# Design review: a minibinder against ribosomal protein bS6

The starting design is a 77-residue helical minibinder that lays its third helix across the strands of small ribosomal subunit protein bS6 from Chlamydia pneumoniae, with its tail running along one strand. All structures and binding effects here are inferred by computation, not observed in experiments.

Target sequence: MGKKENQLYEGAYVFSVTLSEEARRKALDKVISGITNYGGEIHKIHDQGRKKLAYTIRGAREGYYYFIYFSVSPGAITELWKEYHLNEDLLRFMTLRADSVKEVLEFASLPE

Starting binder: SENEEIAEALASARSYDELARVVERAKRRLRRRRASREAARAQLRALFLNPFLSRELEHELEEAARRMGLVSPGFSR

Predicted structure:
Amino acid sequence: MGKKENQLYEGAYVFSVTLSEEARRKALDKVISGITNYGGEIHKIHDQGRKKLAYTIRGAREGYYYFIYFSVSPGAITELWKEYHLNEDLLRFMTLRADSVKEVLEFASLPE
Amino acid sequence: SENEEIAEALASARSYDELARVVERAKRRLRRRRASREAARAQLRALFLNPFLSRELEHELEEAARRMGLVSPGFSR
Repeated sequence: MGKKENQLYEGAYVFSVTLSEEARRKALDKVISGITNYGGEIHKIHDQGRKKLAYTIRGAREGYYYFIYFSVSPGAITELWKEYHLNEDLLRFMTLRADSVKEVLEFASLPE
Repeated sequence: SENEEIAEALASARSYDELARVVERAKRRLRRRRASREAARAQLRALFLNPFLSRELEHELEEAARRMGLVSPGFSR
């Protein structure tokens, strides 16, 4: 079994709060298309919504947060990373190897 | 468990100094393999969401997680 295999990843993505809902959906679609253009598959998208910071200290950020479970060839990760760095709508991103698709992601809420 | 406590502390830390202390706890446990891969992912997610995250803190935890094979190129901007 020496053939190359797609691997499962968890991607975290933060989009600018200045994007309209339409622009945000287009920006998300661009991330998804980047993955599928490399032969990847989307398994689950967690829309965490707009996260507001409890404190407004020193350039603290807020944005629209998505976590995406996807599979793709490991070689494509480097190319996706290059594309993400050029994407002006993405404020932050993180890519982790995953062992399973989590159907529910829950985070501690900030006090309001 | 202590790993869950760390994830909660990463999510709730509200100063750079507080966050840095929790990152050091997390880093130590990852290096000593006292966290499962899933626990480490939960901690990285919590850190990613924390508003006091700096590139230095991100780099420190990334290094520890990379030794566990969790991080590929593209961890963060």

The binder's L44, F48 and L49 cover a largely hydrophobic patch, while its R37, E38, R41 and R45 form salt bridges nearby. Each variant is made from the running best, initially this design.

## 1. Positions 11 and 74

The mutations are A to S at position 11, which grazes target A108, and G to W at position 74, which grazes target W81 and F93. Predicted engagement is probably reduced, so the start remains the running best. The tryptophan lies against target I77, T78 and W81, but losing glycine's flexibility may strain the tail.

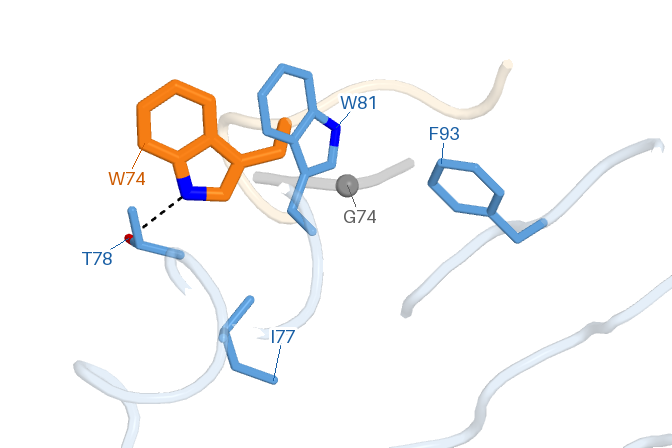
G to W at position 74 beside target I77, T78 and W81, with the old side chain gray, the new orange and target residues blue. These views use one predicted model apiece and draw its polar contacts as dashes; the text goes by what most predictions agree on, which may be fewer bonds.

## 2. Positions 45 and 75

R to V at position 45 removes a salt bridge to target E10, and F to A at position 75 removes a ring lying on target M94 and L96. The complex is predicted to form about as readily. Valine still touches target F67 and the pose shifts; new contacts with target A108 and S109 may compensate.

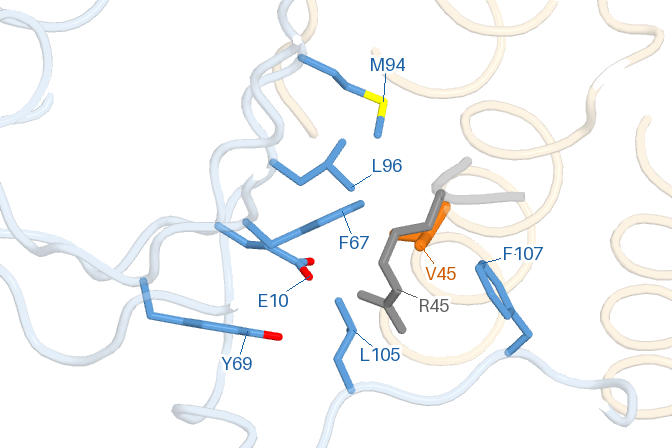
R to V at position 45, with target E10, F67 and F107.

## 3. Positions 34, 44 and 75

This variant combines R to S at position 34, off the interface, with L to M at position 44 and F to R at position 75, both originally against target L96. Binding is expected to stay much as before. Methionine covers target M94 and L96, plausibly preserving leucine's role, while arginine hydrogen-bonds to target T78.

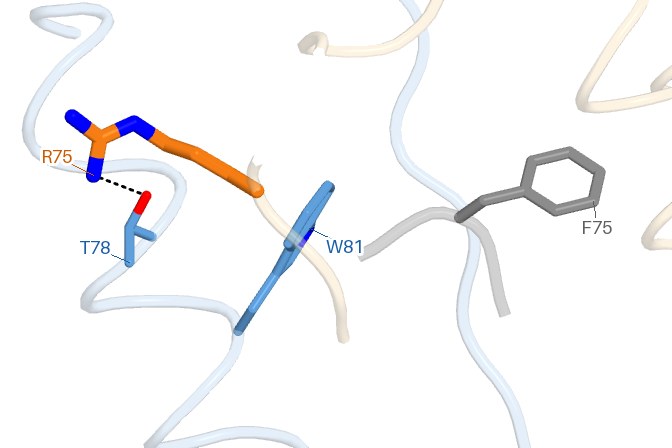
F to R at position 75 near target T78 and W81, with the old binder overlaid on the new pose.

## 4. Positions 38 and 52

E to D at position 38 shortens the partner of target K102, and F to Y at position 52 alters a ring touching target I57. Computed engagement is comparable to the running best. Aspartate keeps the salt bridge and tyrosine meets target Y55, consistent with conservative substitutions.

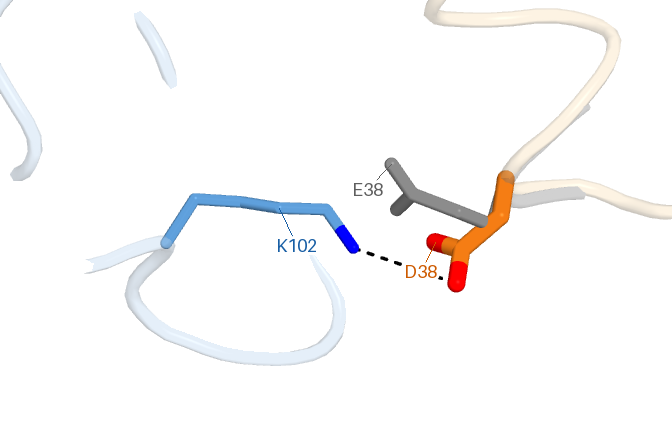
E to D at position 38, with target K102.

## 5. Positions 8 and 72

E to R at position 8, which has no stable contact, accompanies S to P at position 72, which skims target Y9, I77, T95 and R97. The complex is predicted to form more readily, and this becomes the running best.

Proline nestles against target Y9, I77 and T95, while arginine stays unengaged. The proline ring may both fill this patch and stiffen the tail, though neither mutation is tested alone.

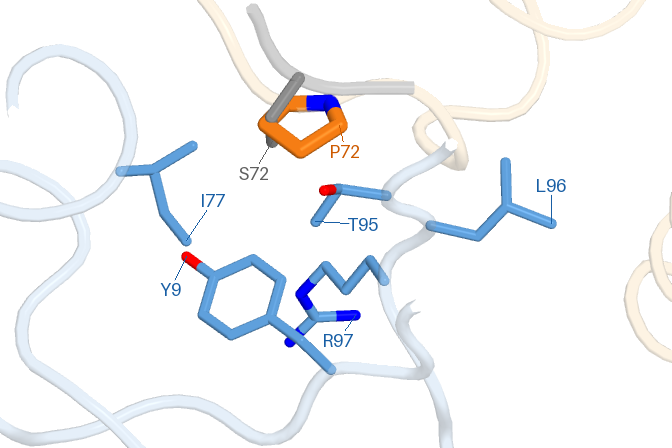
S to P at position 72, with target Y9, I77 and T95.

## 6. Positions 37, 45 and 70

R to H at position 37 and R to I at position 45 remove salt bridges to target D99 and E10, respectively. L to F at position 70 changes a residue whose backbone pairs with target R97. Predicted binding is far looser.

The new side chains all find packing, but the pose shifts and that backbone pairing disappears. Since variant 2 tolerates losing binder R45, the combined loss of polar anchors may be the cause.

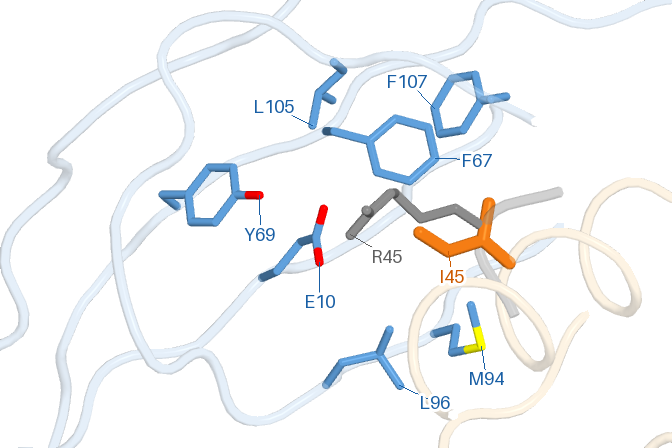
R to I at position 45, with target E10, F67, L96 and F107.

## 7. Positions 11 and 73

The mutations are A to Y at position 11 and P to L at position 73, sites that brush target L110 and T78, respectively. Modelled engagement is reduced. Tyrosine gains contact with target F107 and A108 while leucine remains peripheral, so the contacts do not explain the decline.

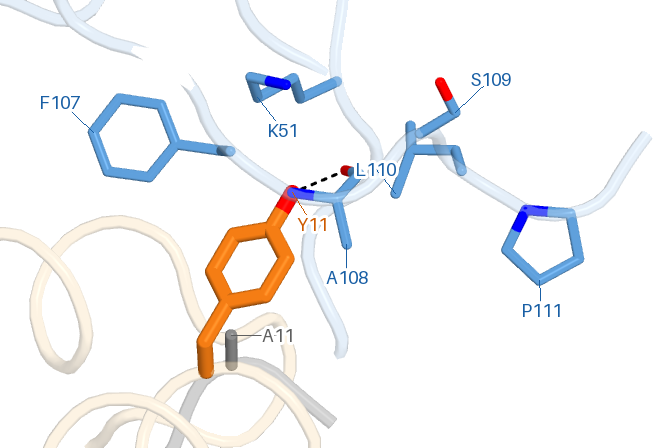
A to Y at position 11, with target F107, A108 and L110.

## 8. Positions 14, 51 and 75

Here R to I at position 14 joins P to F at position 51 and F to M at position 75. The old residues meet target P111, the A54 backbone and the W81 patch, respectively. The complex is expected to form about as readily. In a shifted pose, isoleucine and phenylalanine reach target Y55, perhaps offsetting a lost salt bridge to target K102.

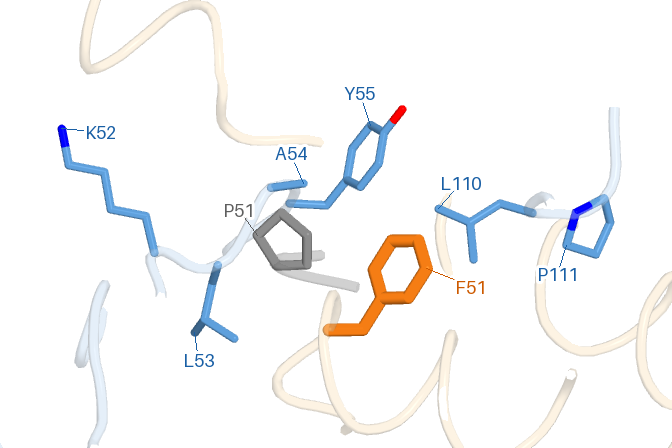
P to F at position 51, with target A54, Y55 and L110.

## 9. Positions 11, 44 and 49

This variant makes A to W at position 11, near target L110; L to Y at position 44, on target M94 and L96; and L to W at position 49, on target K51, Y65, F67 and F107. The binder is predicted to bind far more loosely.

Each ring finds contacts, but binder R41 loses target L96 and binder F48 loses target F93. The added bulk may keep the central helix from seating well.

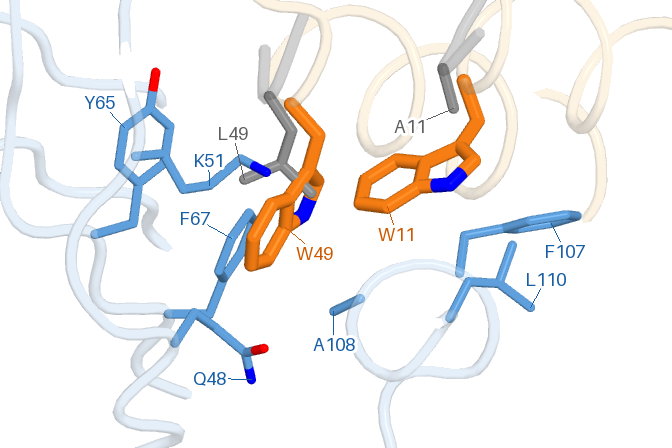
L to W at position 49 and A to W at position 11, with target K51, F67 and F107.

## 10. Positions 12 and 14

S to H at position 12, previously unengaged, comes with R to L at position 14, which rests on target P111. Predicted engagement is essentially unchanged. Histidine hydrogen-bonds to the backbone of target A108, while leucine makes no lasting contact, so gain and loss may cancel.

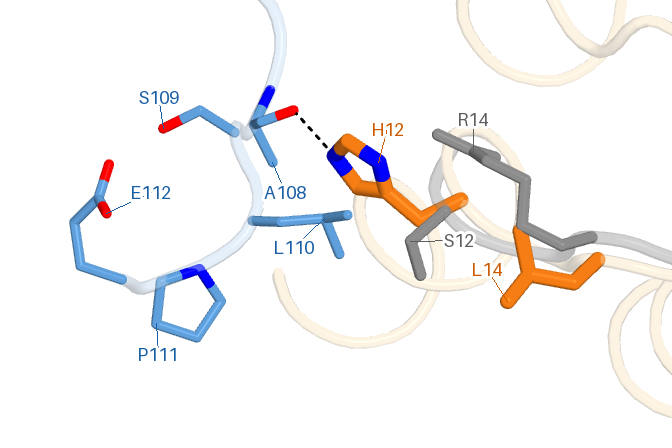
S to H at position 12 and R to L at position 14, with target A108 through E112.

## 11. Positions 11 and 48

A to F at position 11, near target L110, is paired with F to L at position 48, whose ring sits among target A12, V14, Y65, R92, F93 and M94. The complex is predicted to form less readily. Leucine retains packing only on target M94, suggesting an underfilled site that the new ring against target F107 and A108 cannot make up for.

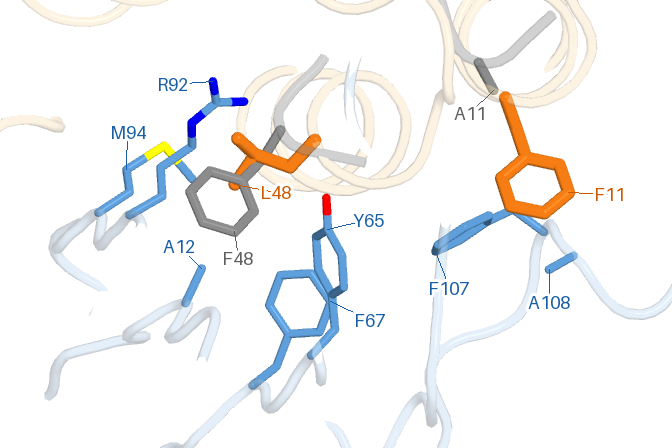
F to L at position 48 and A to F at position 11, with target Y65, M94 and F107.

## 12. Positions 73, 75 and 77

The tail receives P to N at position 73, F to Y at position 75 and R to W at position 77. Of the old residues, only phenylalanine packs closely, against target I77, W81 and T95. Modelled binding is looser. Tyrosine hydrogen-bonds to target T95 and tryptophan reaches target L96, but the pose shifts and the salt bridge to target K102 breaks, possibly outweighing those gains.

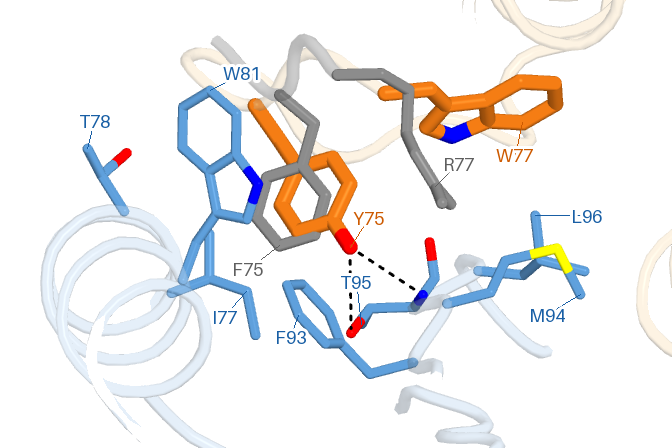
F to Y at position 75 and R to W at position 77, with target W81, T95 and L96.

## 13. Positions 73 and 75

P to K at position 73, beside target T78, joins F to S at position 75, on target I77, W81 and T95. Computed engagement is comparable to the running best. Lysine makes only glancing contacts and serine still meets target W81, again suggesting that this ring is dispensable.

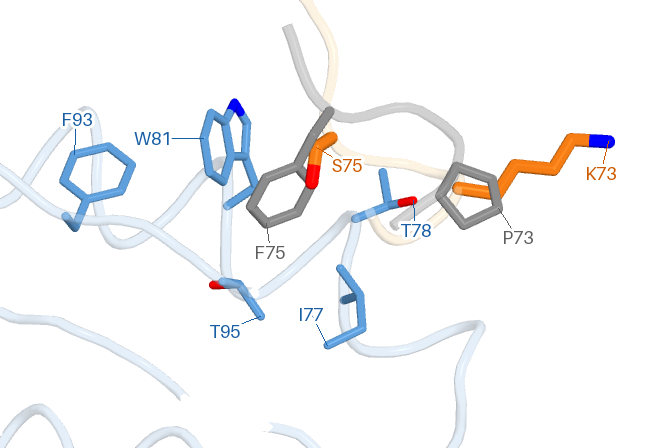
F to S at position 75 and P to K at position 73, with target I77, T78 and W81.

## 14. Positions 49 and 75

L to N at position 49 puts a polar group where leucine meets target K51, Y65, F67 and F107, and F to S at position 75 recurs. In the prediction, the complex probably forms less readily. Asparagine hydrogen-bonds to target K51 but leaves target Y65 and F67. Because variant 13 tolerates the serine, this lost hydrophobic packing is the likelier cause.

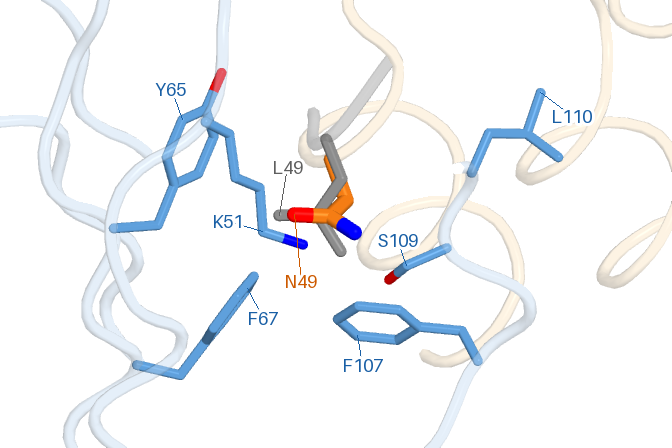
L to N at position 49, with target K51, Y65, F67 and F107.

## 15. Positions 52, 54 and 58

The mutations are F to Y at position 52, on target A54; S to D at position 54, without a stable partner; and E to L at position 58, skimming target R92, F93 and M94. Predicted binding is tighter, and all three join the running best.

Tyrosine keeps the same contact, while aspartate lightly touches target R92 and leucine brushes target F93 and M94. Better matching of charge and hydrophobicity may help, but the contacts change too little to say.

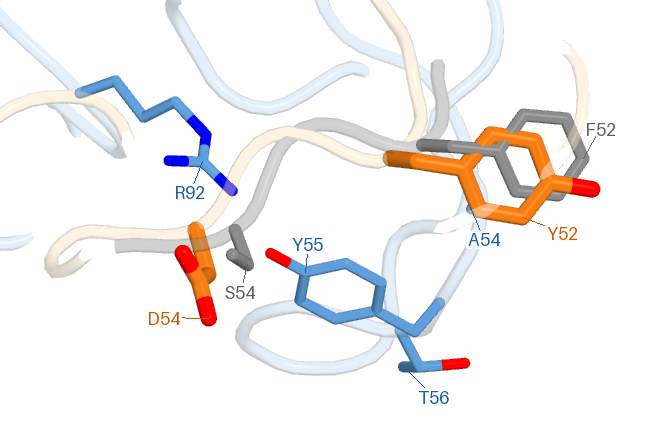
F to Y at position 52 and S to D at position 54, with target A54, Y55 and R92.

## 16. Positions 11 and 53

A to L at position 11, near target L110, accompanies L to V at position 53, which contacts target Y55 and R92. Predicted engagement improves slightly, and both mutations are kept. The new leucine rests on target F107, valine retains a backbone hydrogen bond to target R92, and binder L58 settles against that arginine. This modest extra packing may explain the gain.

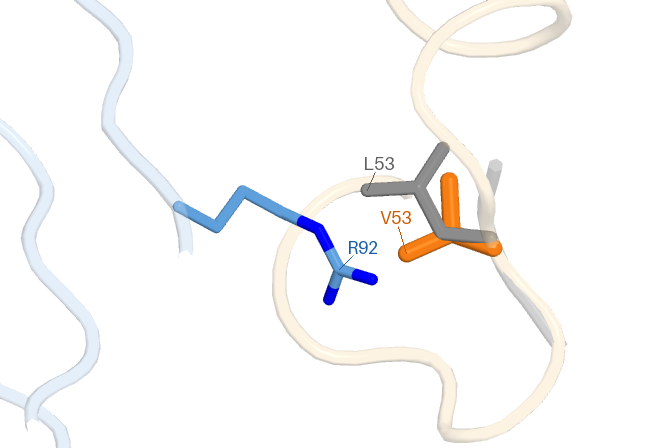
L to V at position 53, with target R92.

## The final design and what the target favors

Variant 16, which also carries the mutations of variants 5 and 15, is the overall best. It is predicted to bind far better than the start, with a confidently modelled interface.

Final binder: SENEEIARALLSARSYDELARVVERAKRRLRRRRASREAARAQLRALFLNPYVDRELLHELEEAARRMGLVPPGFSR

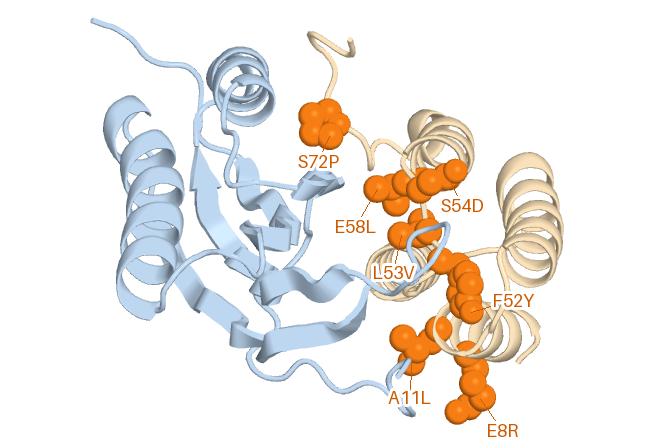
The final complex, with the target pale blue, the binder pale orange and side chains that differ from the start as orange spheres.

The predictions favor a binder with an aromatic F48 flanked by aliphatic L44 and L49 on the target's strands. Around this core, binder R37 and R41 pair with target D99, binder E38 with target K102, and binder R45 with target E10. In the tail, they favor backbone pairing at L70 and proline at position 72, while position 75 accepts varied side chains. Binder R8, L11, Y52, V53, D54 and L58 are supported, like that proline, only in combination.

The same grouped evidence argues against shrinking position 48, making position 49 polar, crowding positions 44 and 49 with large rings, or removing several polar anchors together. Aromatics at position 11 appear only in variants with weaker predicted binding, despite the contacts they add.